The starting design was a 124-residue nanobody, modelled against a helical surface of the RNA polymerase sigma factor SigV from Lachnospiraceae. All structures and binding effects described here were computed, and none is an experimental finding.

Target sequence: MNKEQFTTEVLKAEKSLYHIAKSILGNDEDCADAMQNAILHAFEKLHTLQNSKYFKTWITRILMNECYQLIRSKKEQIPYEDYFEMQAPAEQESYSEVFDAVMELEANYRIPLILFYVEGFSIKEICQILKLSQSTAKTRLCRSRKLLKEKLTGVYGYEK

Starting design: QVQLVESGGGLVQPGGSLRLSCAASGFNVNRHSMAWFRQAPGKEREGVSWLSGFVNLSTYVDSVKDRFTISRHNANNTVYLQMNMLKPEDTAIYYCAAASVSRSGPERSSVDYWGQGTQVTVSS

In silico complex, binder last:
Amino acid sequence: MNKEQFTTEVLKAEKSLYHIAKSILGNDEDCADAMQNAILHAFEKLHTLQNSKYFKTWITRILMNECYQLIRSKKEQIPYEDYFEMQAPAEQESYSEVFDAVMELEANYRIPLILFYVEGFSIKEICQILKLSQSTAKTRLCRSRKLLKEKLTGVYGYEK
Amino acid sequence: QVQLVESGGGLVQPGGSLRLSCAASGFNVNRHSMAWFRQAPGKEREGVSWLSGFVNLSTYVDSVKDRFTISRHNANNTVYLQMNMLKPEDTAIYYCAAASVSRSGPERSSVDYWGQGTQVTVSS
Repeated sequence: MNKEQFTTEVLKAEKSLYHIAKSILGNDEDCADAMQNAILHAFEKLHTLQNSKYFKTWITRILMNECYQLIRSKKEQIPYEDYFEMQAPAEQESYSEVFDAVMELEANYRIPLILFYVEGFSIKEICQILKLSQSTAKTRLCRSRKLLKEKLTGVYGYEK
Repeated sequence: QVQLVESGGGLVQPGGSLRLSCAASGFNVNRHSMAWFRQAPGKEREGVSWLSGFVNLSTYVDSVKDRFTISRHNANNTVYLQMNMLKPEDTAIYYCAAASVSRSGPERSSVDYWGQGTQVTVSS
């Protein structure tokens, strides 16, 4: 994969990367930082990508690492709860009410749910991205569906 | 309220240079995909350059590759198009465009906001 192909694939994936980063970090400034760092590191590691068809899963794993490194850096300075309380208000409110309900879930449930239902990753790919067993991934997805249904039933009266 | 105001157009000789500016208000240019389009007389509006929102990557139509450069200056909330080695074929109205990061790809259909345009004329 050459530099032009890499740029094209990143641009195709940008929406997906943003949704994933937002589900972890919760604010656009940290999302931009994590995504830019992930792109830089992905380009440096481009020789490790054996087949371009795995590009989206491969770069998503790199993004996950960058997101968690950013959170770890902030936790060493401030507690996790304070980190999210100190964030500036969102400048843009383009999210659906379904996505907002997903953001209220604990990370162990919301991240697999976003990867599977919003971004369309397979169970196998989710296991690779999150470093989970298939049984753990399936269990978390089952629970994430139930938790989301509970939140949406109270708001919209829909079942999912 | 979102507003995009282009400036910097004008008359230039072939081989010359111009820098177009697009001042944005109502959003941060570092949080949006920004683009330049152009429309020559009797032609449809075509994409010239695209600068991605969060990943800061750029792409160009082949006819302007290596001659035009899109850039973003966050301090003044402005996007630029540096146009070098201008040709008569570059004569057009140039439009600044913006799309939210949640949109796909550098395509006309992804554009949420348009400027009013600035005329660039390259006379032989």

Residues are numbered sequentially along each chain, not by an antibody scheme. The binder rested mainly on CDR2, whose Phe54 lay among target residues Tyr18, Asp28, Cys31, Ala32 and Met35. Backbone hydrogen bonds linked Gly53 and Phe54 to the target's Glu14, and Phe54 to its Gln36, while Val55 and Leu57 covered a largely nonpolar patch around target Val10. Elsewhere on the binder, Val101 in CDR3 leaned on target Glu14 and Tyr18, and Arg31 in CDR1 and Lys65 in the framework formed salt bridges with target Glu29 and Glu4, respectively.

## Mutant 1: position 54

The phenylalanine 54 to glycine variant was predicted to bind less avidly than the starting design. Glycine has no side chain to fill the space the ring had occupied beside target Tyr18, Ala32 and Met35, which probably explains why the mutant could not be placed reliably.

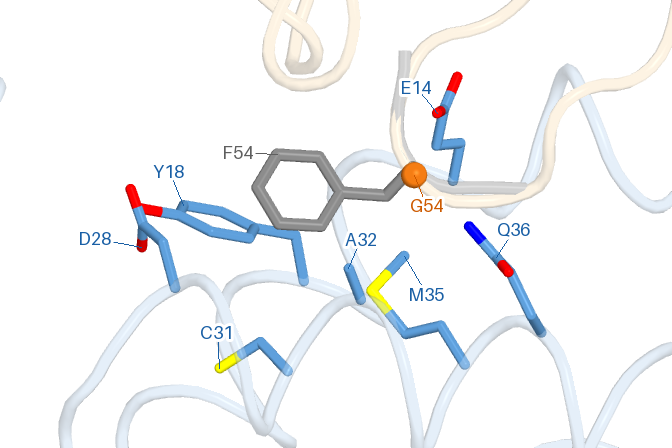
Phenylalanine 54 (gray) to glycine (orange), laid onto the earlier pose, with target residues including Tyr18, Ala32 and Met35 in blue. Each close-up shows one of several predicted models, with close polar atoms joined by dashes; the text follows the consensus of the predictions, so the two can differ.

## Mutant 2: positions 101 and 104

Introducing valine 101 to proline and serine 104 to alanine into the starting design loosened its predicted grip. Val101 had rested against target Glu14 and Tyr18, whereas Ser104 had no lasting partner. No dependable pose emerged, and the effects of the two CDR3 mutations could not be separated.

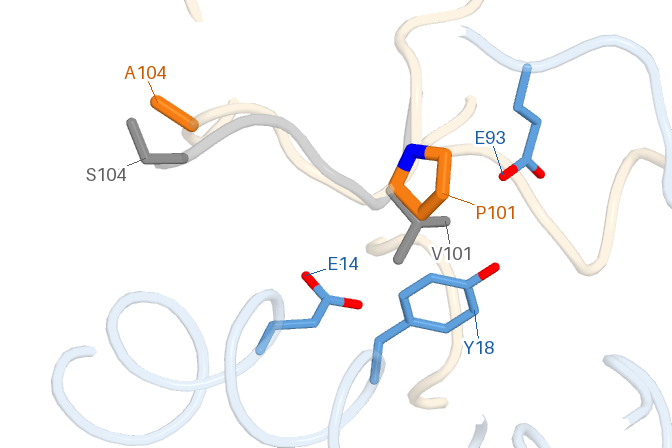
Valine 101 to proline and serine 104 to alanine, with target Glu14, Tyr18 and Glu93.

## Mutant 3: positions 33 and 101

Serine 33 to isoleucine, together with valine 101 to proline, was expected to strengthen the complex greatly. In CDR1, Ser33 had only grazed target Glu14, but the larger isoleucine settled against it. Pro101 kept valine's contact with target Tyr18 and gave up that with Glu14.

The binder also shifted. Its Ser52 gained a hydrogen bond to target Glu14, Phe54 exchanged packing against target Asp28 for Glu14, and Val55 exchanged target Met35 for Gln36. Enclosing the glutamate more fully while giving it a polar partner may explain the gain, although neither mutation was tested alone. Both were carried forward in the new best design so far.

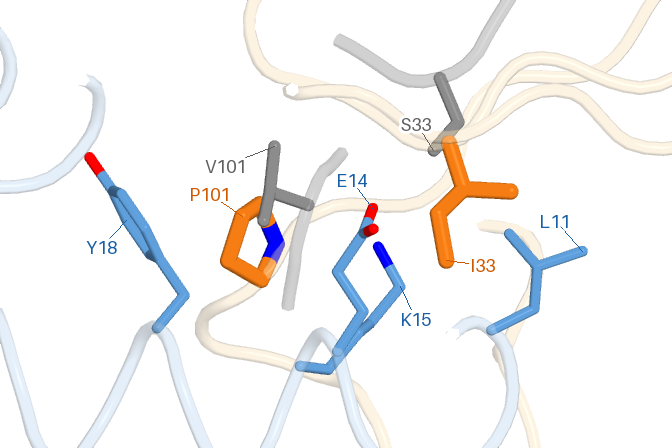
Serine 33 to isoleucine and valine 101 to proline, with target Leu11, Glu14, Lys15 and Tyr18.

## Mutant 4: position 54

Modelling indicated that phenylalanine 54 to glycine, now made in the best design so far, weakened the interface severely. The ring had lain against target Glu14, Tyr18, Ala32 and Met35, and without it no convincing pose was found. The shifted interface apparently still depended on this aromatic anchor.

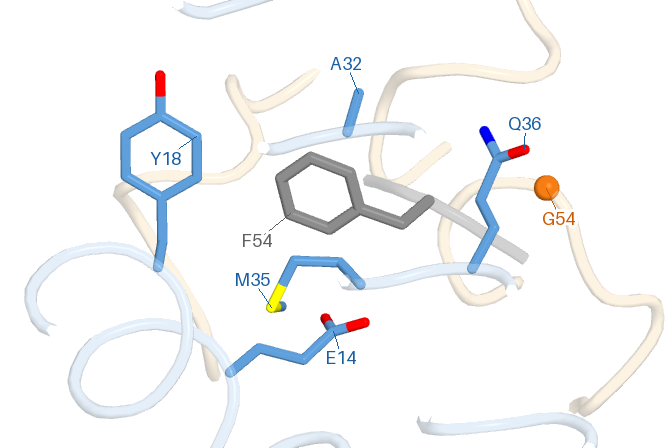
Phenylalanine 54 to glycine, with target Glu14, Tyr18, Ala32, Met35 and Gln36.

## Mutant 5: positions 59 and 101

The variant combining threonine 59 to asparagine with proline 101 to serine was predicted to bind far less avidly than the best design so far. Thr59 had contacted target Leu11, and Pro101 target Tyr18. More polar replacements plausibly suited these hydrophobic partners poorly, but the pose was too uncertain to show new contacts.

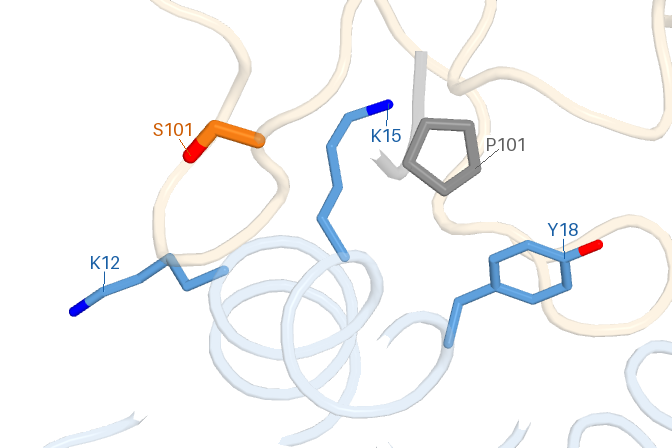
Proline 101 to serine, laid onto the earlier pose, with target Lys12, Lys15 and Tyr18.

## Mutant 6: positions 100 and 107

Grafting serine 100 to aspartate and glutamate 107 to arginine onto the best design so far greatly loosened its computed grip. Aspartate might have paired with target Lys15, yet it merely brushed that residue, as serine had. Position 107 had no stable partner before or after. The binder's Arg103 gained a backbone hydrogen bond to target His19, while Arg31 lost its packing against target Asp28. These small changes did not explain so large a loss.

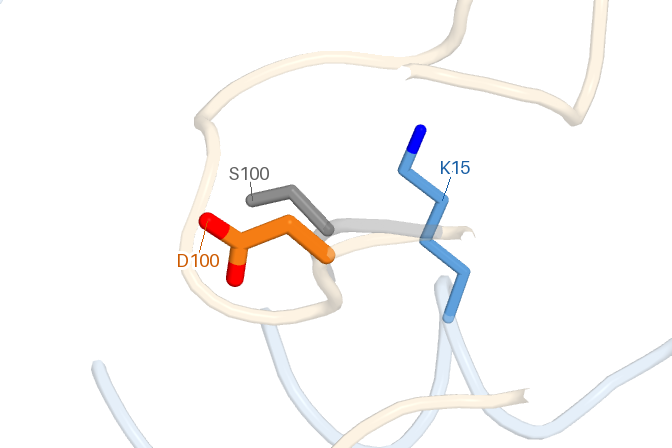
Serine 100 to aspartate, with target Lys15.

## Mutant 7: positions 59 and 101

Threonine 59 to tyrosine, with proline 101 to serine, was expected to weaken the complex relative to the best design so far. Position 59 traded target Leu11 for Glu4, and position 101 left target Tyr18 for glancing contact with Leu11 and Lys12. A new salt bridge from Arg31 to target Asp28, and packing of Pro106 against target Leu11, apparently did not compensate. The loss was smaller than in mutant 5, suggesting that, alongside Ser101, tyrosine was better tolerated than asparagine at position 59.

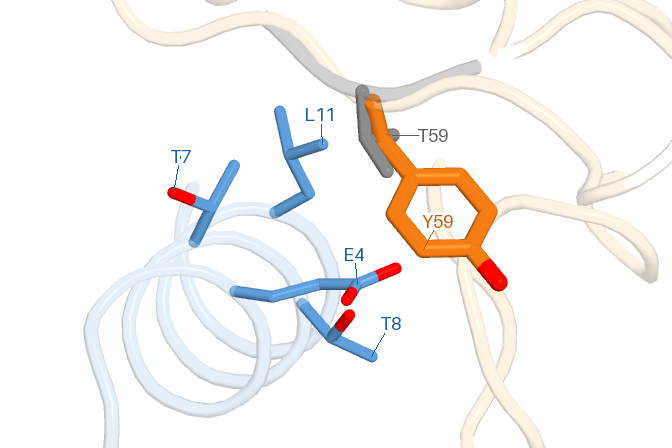
Threonine 59 to tyrosine, with target Glu4, Thr7, Thr8 and Leu11.

## Mutant 8: positions 58 and 99

In the model, serine 58 to asparagine and alanine 99 to threonine together weakened the interface of the best design so far. Asn58 skimmed target Thr7 as serine had, and Thr99 lost alanine's marginal contact with target Lys15. Such peripheral contacts offered no clear explanation.

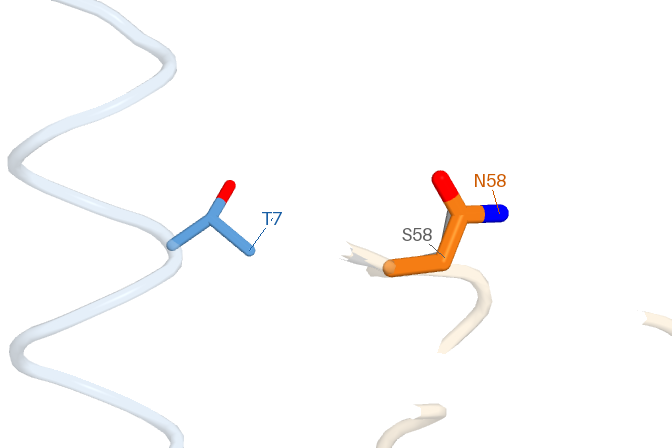
Serine 58 to asparagine, with target Thr7.

## Mutant 9: positions 54 and 104

The variant carrying phenylalanine 54 to glycine and serine 104 to alanine was predicted to bind far less avidly than the best design so far. Its position on the target was unresolved. Ser104 had made no persistent contact, and mutant 4 had shown that removing the ring from beside target Tyr18 and Met35 was sufficient for a large loss.

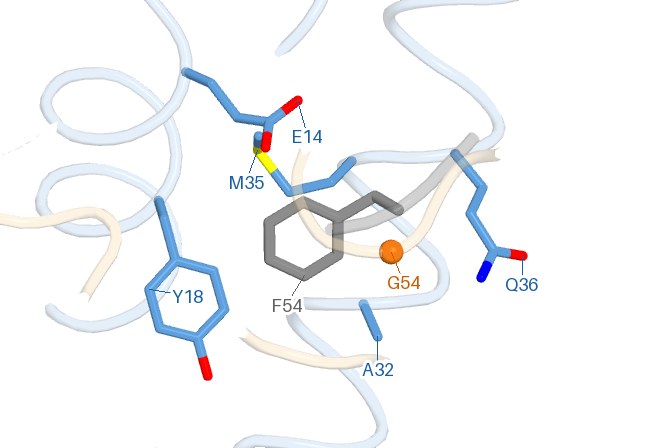
Phenylalanine 54 to glycine, laid onto the earlier pose, with target Glu14, Tyr18, Ala32, Met35 and Gln36.

## Mutant 10: position 52

Introducing serine 52 to isoleucine sharply loosened the predicted grip of the best design so far. Isoleucine is bulkier and has no hydroxyl, so it could not reproduce serine's hydrogen bond to target Glu14. The binder adopted a different pose, with Ile52 against target Val98 and Tyr158, suggesting that the small polar residue had helped fix its orientation.

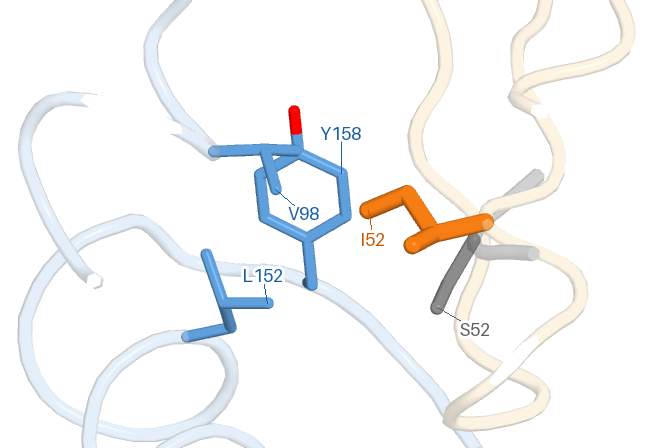
Serine 52 to isoleucine, with the earlier binder laid onto the new pose beside target Val98, Leu152 and Tyr158.

## Mutant 11: positions 33 and 99

Isoleucine 33 to methionine, with alanine 99 to isoleucine, was expected to give a weaker complex than the best design so far. Met33 lay against target Leu11 instead of Glu14, and Ile99 lost the faint contact with target Lys15. Reduced packing around the glutamate may have mattered, but so may the added bulk at position 99, which this mutant shared with mutant 8.

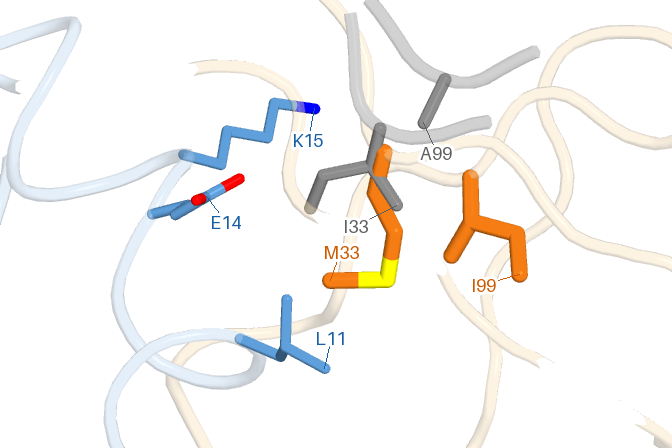
Isoleucine 33 to methionine and alanine 99 to isoleucine, with target Leu11, Glu14 and Lys15.

## Mutant 12: position 58

According to the model, serine 58 to glycine greatly weakened the interface of the best design so far. No trustworthy pose remained, although Ser58 had scarcely reached target Thr7. That contact could not account for the result; glycine may instead have made the CDR2 backbone too flexible.

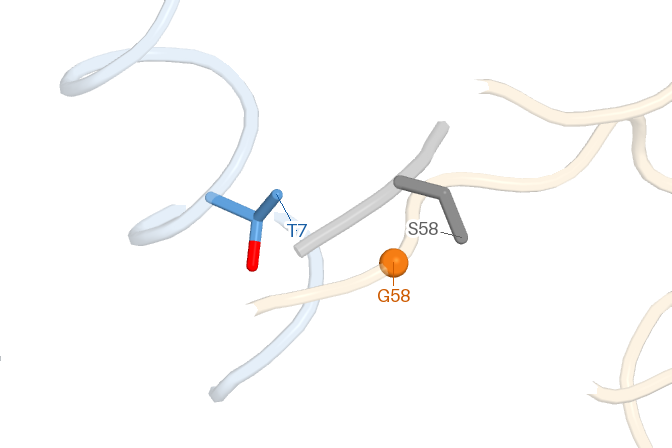
Serine 58 to glycine, with target Thr7.

## Mutant 13: position 106

The proline 106 to phenylalanine variant was predicted to bind more avidly than the best design so far. Proline had made no consistent contact, whereas phenylalanine reached from CDR3 to target Thr8, Leu11 and Lys12. Its broad ring probably suited the surface formed by the leucine and the aliphatic parts of its neighbours. The binder's Arg31 also gained a salt bridge to target Asp28. The mutation was carried forward.

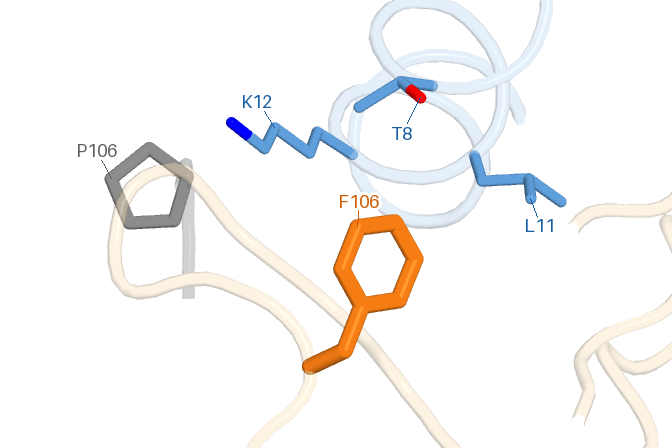
Proline 106 to phenylalanine, with the earlier binder laid onto the new pose beside target Thr8, Leu11 and Lys12.

## Mutant 14: position 54

Grafting phenylalanine 54 to tyrosine onto the best design so far left its predicted grip about the same. Tyr54 stayed against target Glu14, Ala32 and Met35, lost the contact with Tyr18 and made a backbone hydrogen bond to Gln36. The shared ring seemed to be what mattered, with no net benefit from the hydroxyl, and phenylalanine was retained.

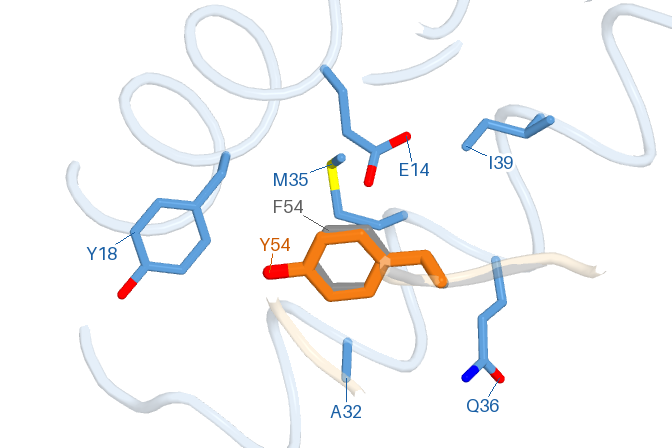
Phenylalanine 54 to tyrosine, with target Glu14, Tyr18, Ala32, Met35, Gln36 and Ile39.

## Mutant 15: position 57

Leucine 57 to asparagine was expected to weaken the complex greatly compared with the best design so far. Leucine had nestled against target Phe6 and Val10, and the mutant had no well-defined pose. An amide of similar size was probably a poor match for these nonpolar side chains, which offer it no hydrogen-bonding partner.

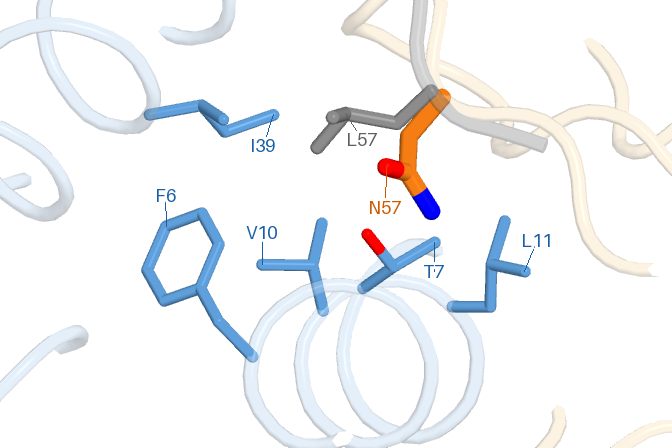
Leucine 57 to asparagine, laid onto the earlier pose, with target Phe6, Thr7, Val10, Leu11 and Ile39.

## The final design and the target's preferences

The best design overall was mutant 13, which carried serine 33 to isoleucine, valine 101 to proline and proline 106 to phenylalanine. It was predicted to bind far better than the starting design, though its interface was modelled with only moderate confidence.

Final design: QVQLVESGGGLVQPGGSLRLSCAASGFNVNRHIMAWFRQAPGKEREGVSWLSGFVNLSTYVDSVKDRFTISRHNANNTVYLQMNMLKPEDTAIYYCAAASPSRSGFERSSVDYWGQGTQVTVSS

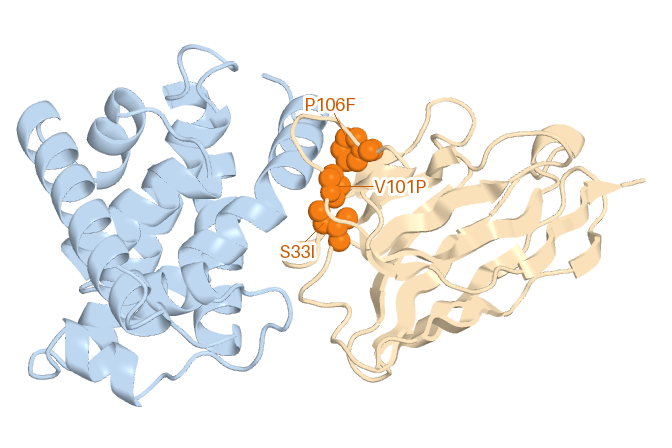
The final complex, with the target pale blue, the binder pale orange and the side chains that differ from the start as orange spheres.

The predictions favoured an interface carried by CDR2. They called for an aromatic ring at position 54 against target Glu14, Ala32 and Met35, a hydrophobic residue at 57 against target Phe6 and Val10, and a small hydrogen-bonding residue at 52 for target Glu14. In CDR3, an aromatic residue at 106 extended the interface over target Thr8, Leu11 and Lys12. Isoleucine at 33, against target Leu11 and Glu14, was favoured together with proline at 101, although the proline was not among the final contacts. Binder residues Arg31 and Lys65 added salt bridges to target Asp28 and Glu4, but their importance was not tested.

The predictions argued against glycine at 54 or 58, a bulky nonpolar residue at 52 and a polar amide at 57. They also disfavoured replacing Thr59 and Pro101, enlarging Ala99 and altering the charges at 100 and 107, but those mutations came only in pairs, so their individual costs remained uncertain.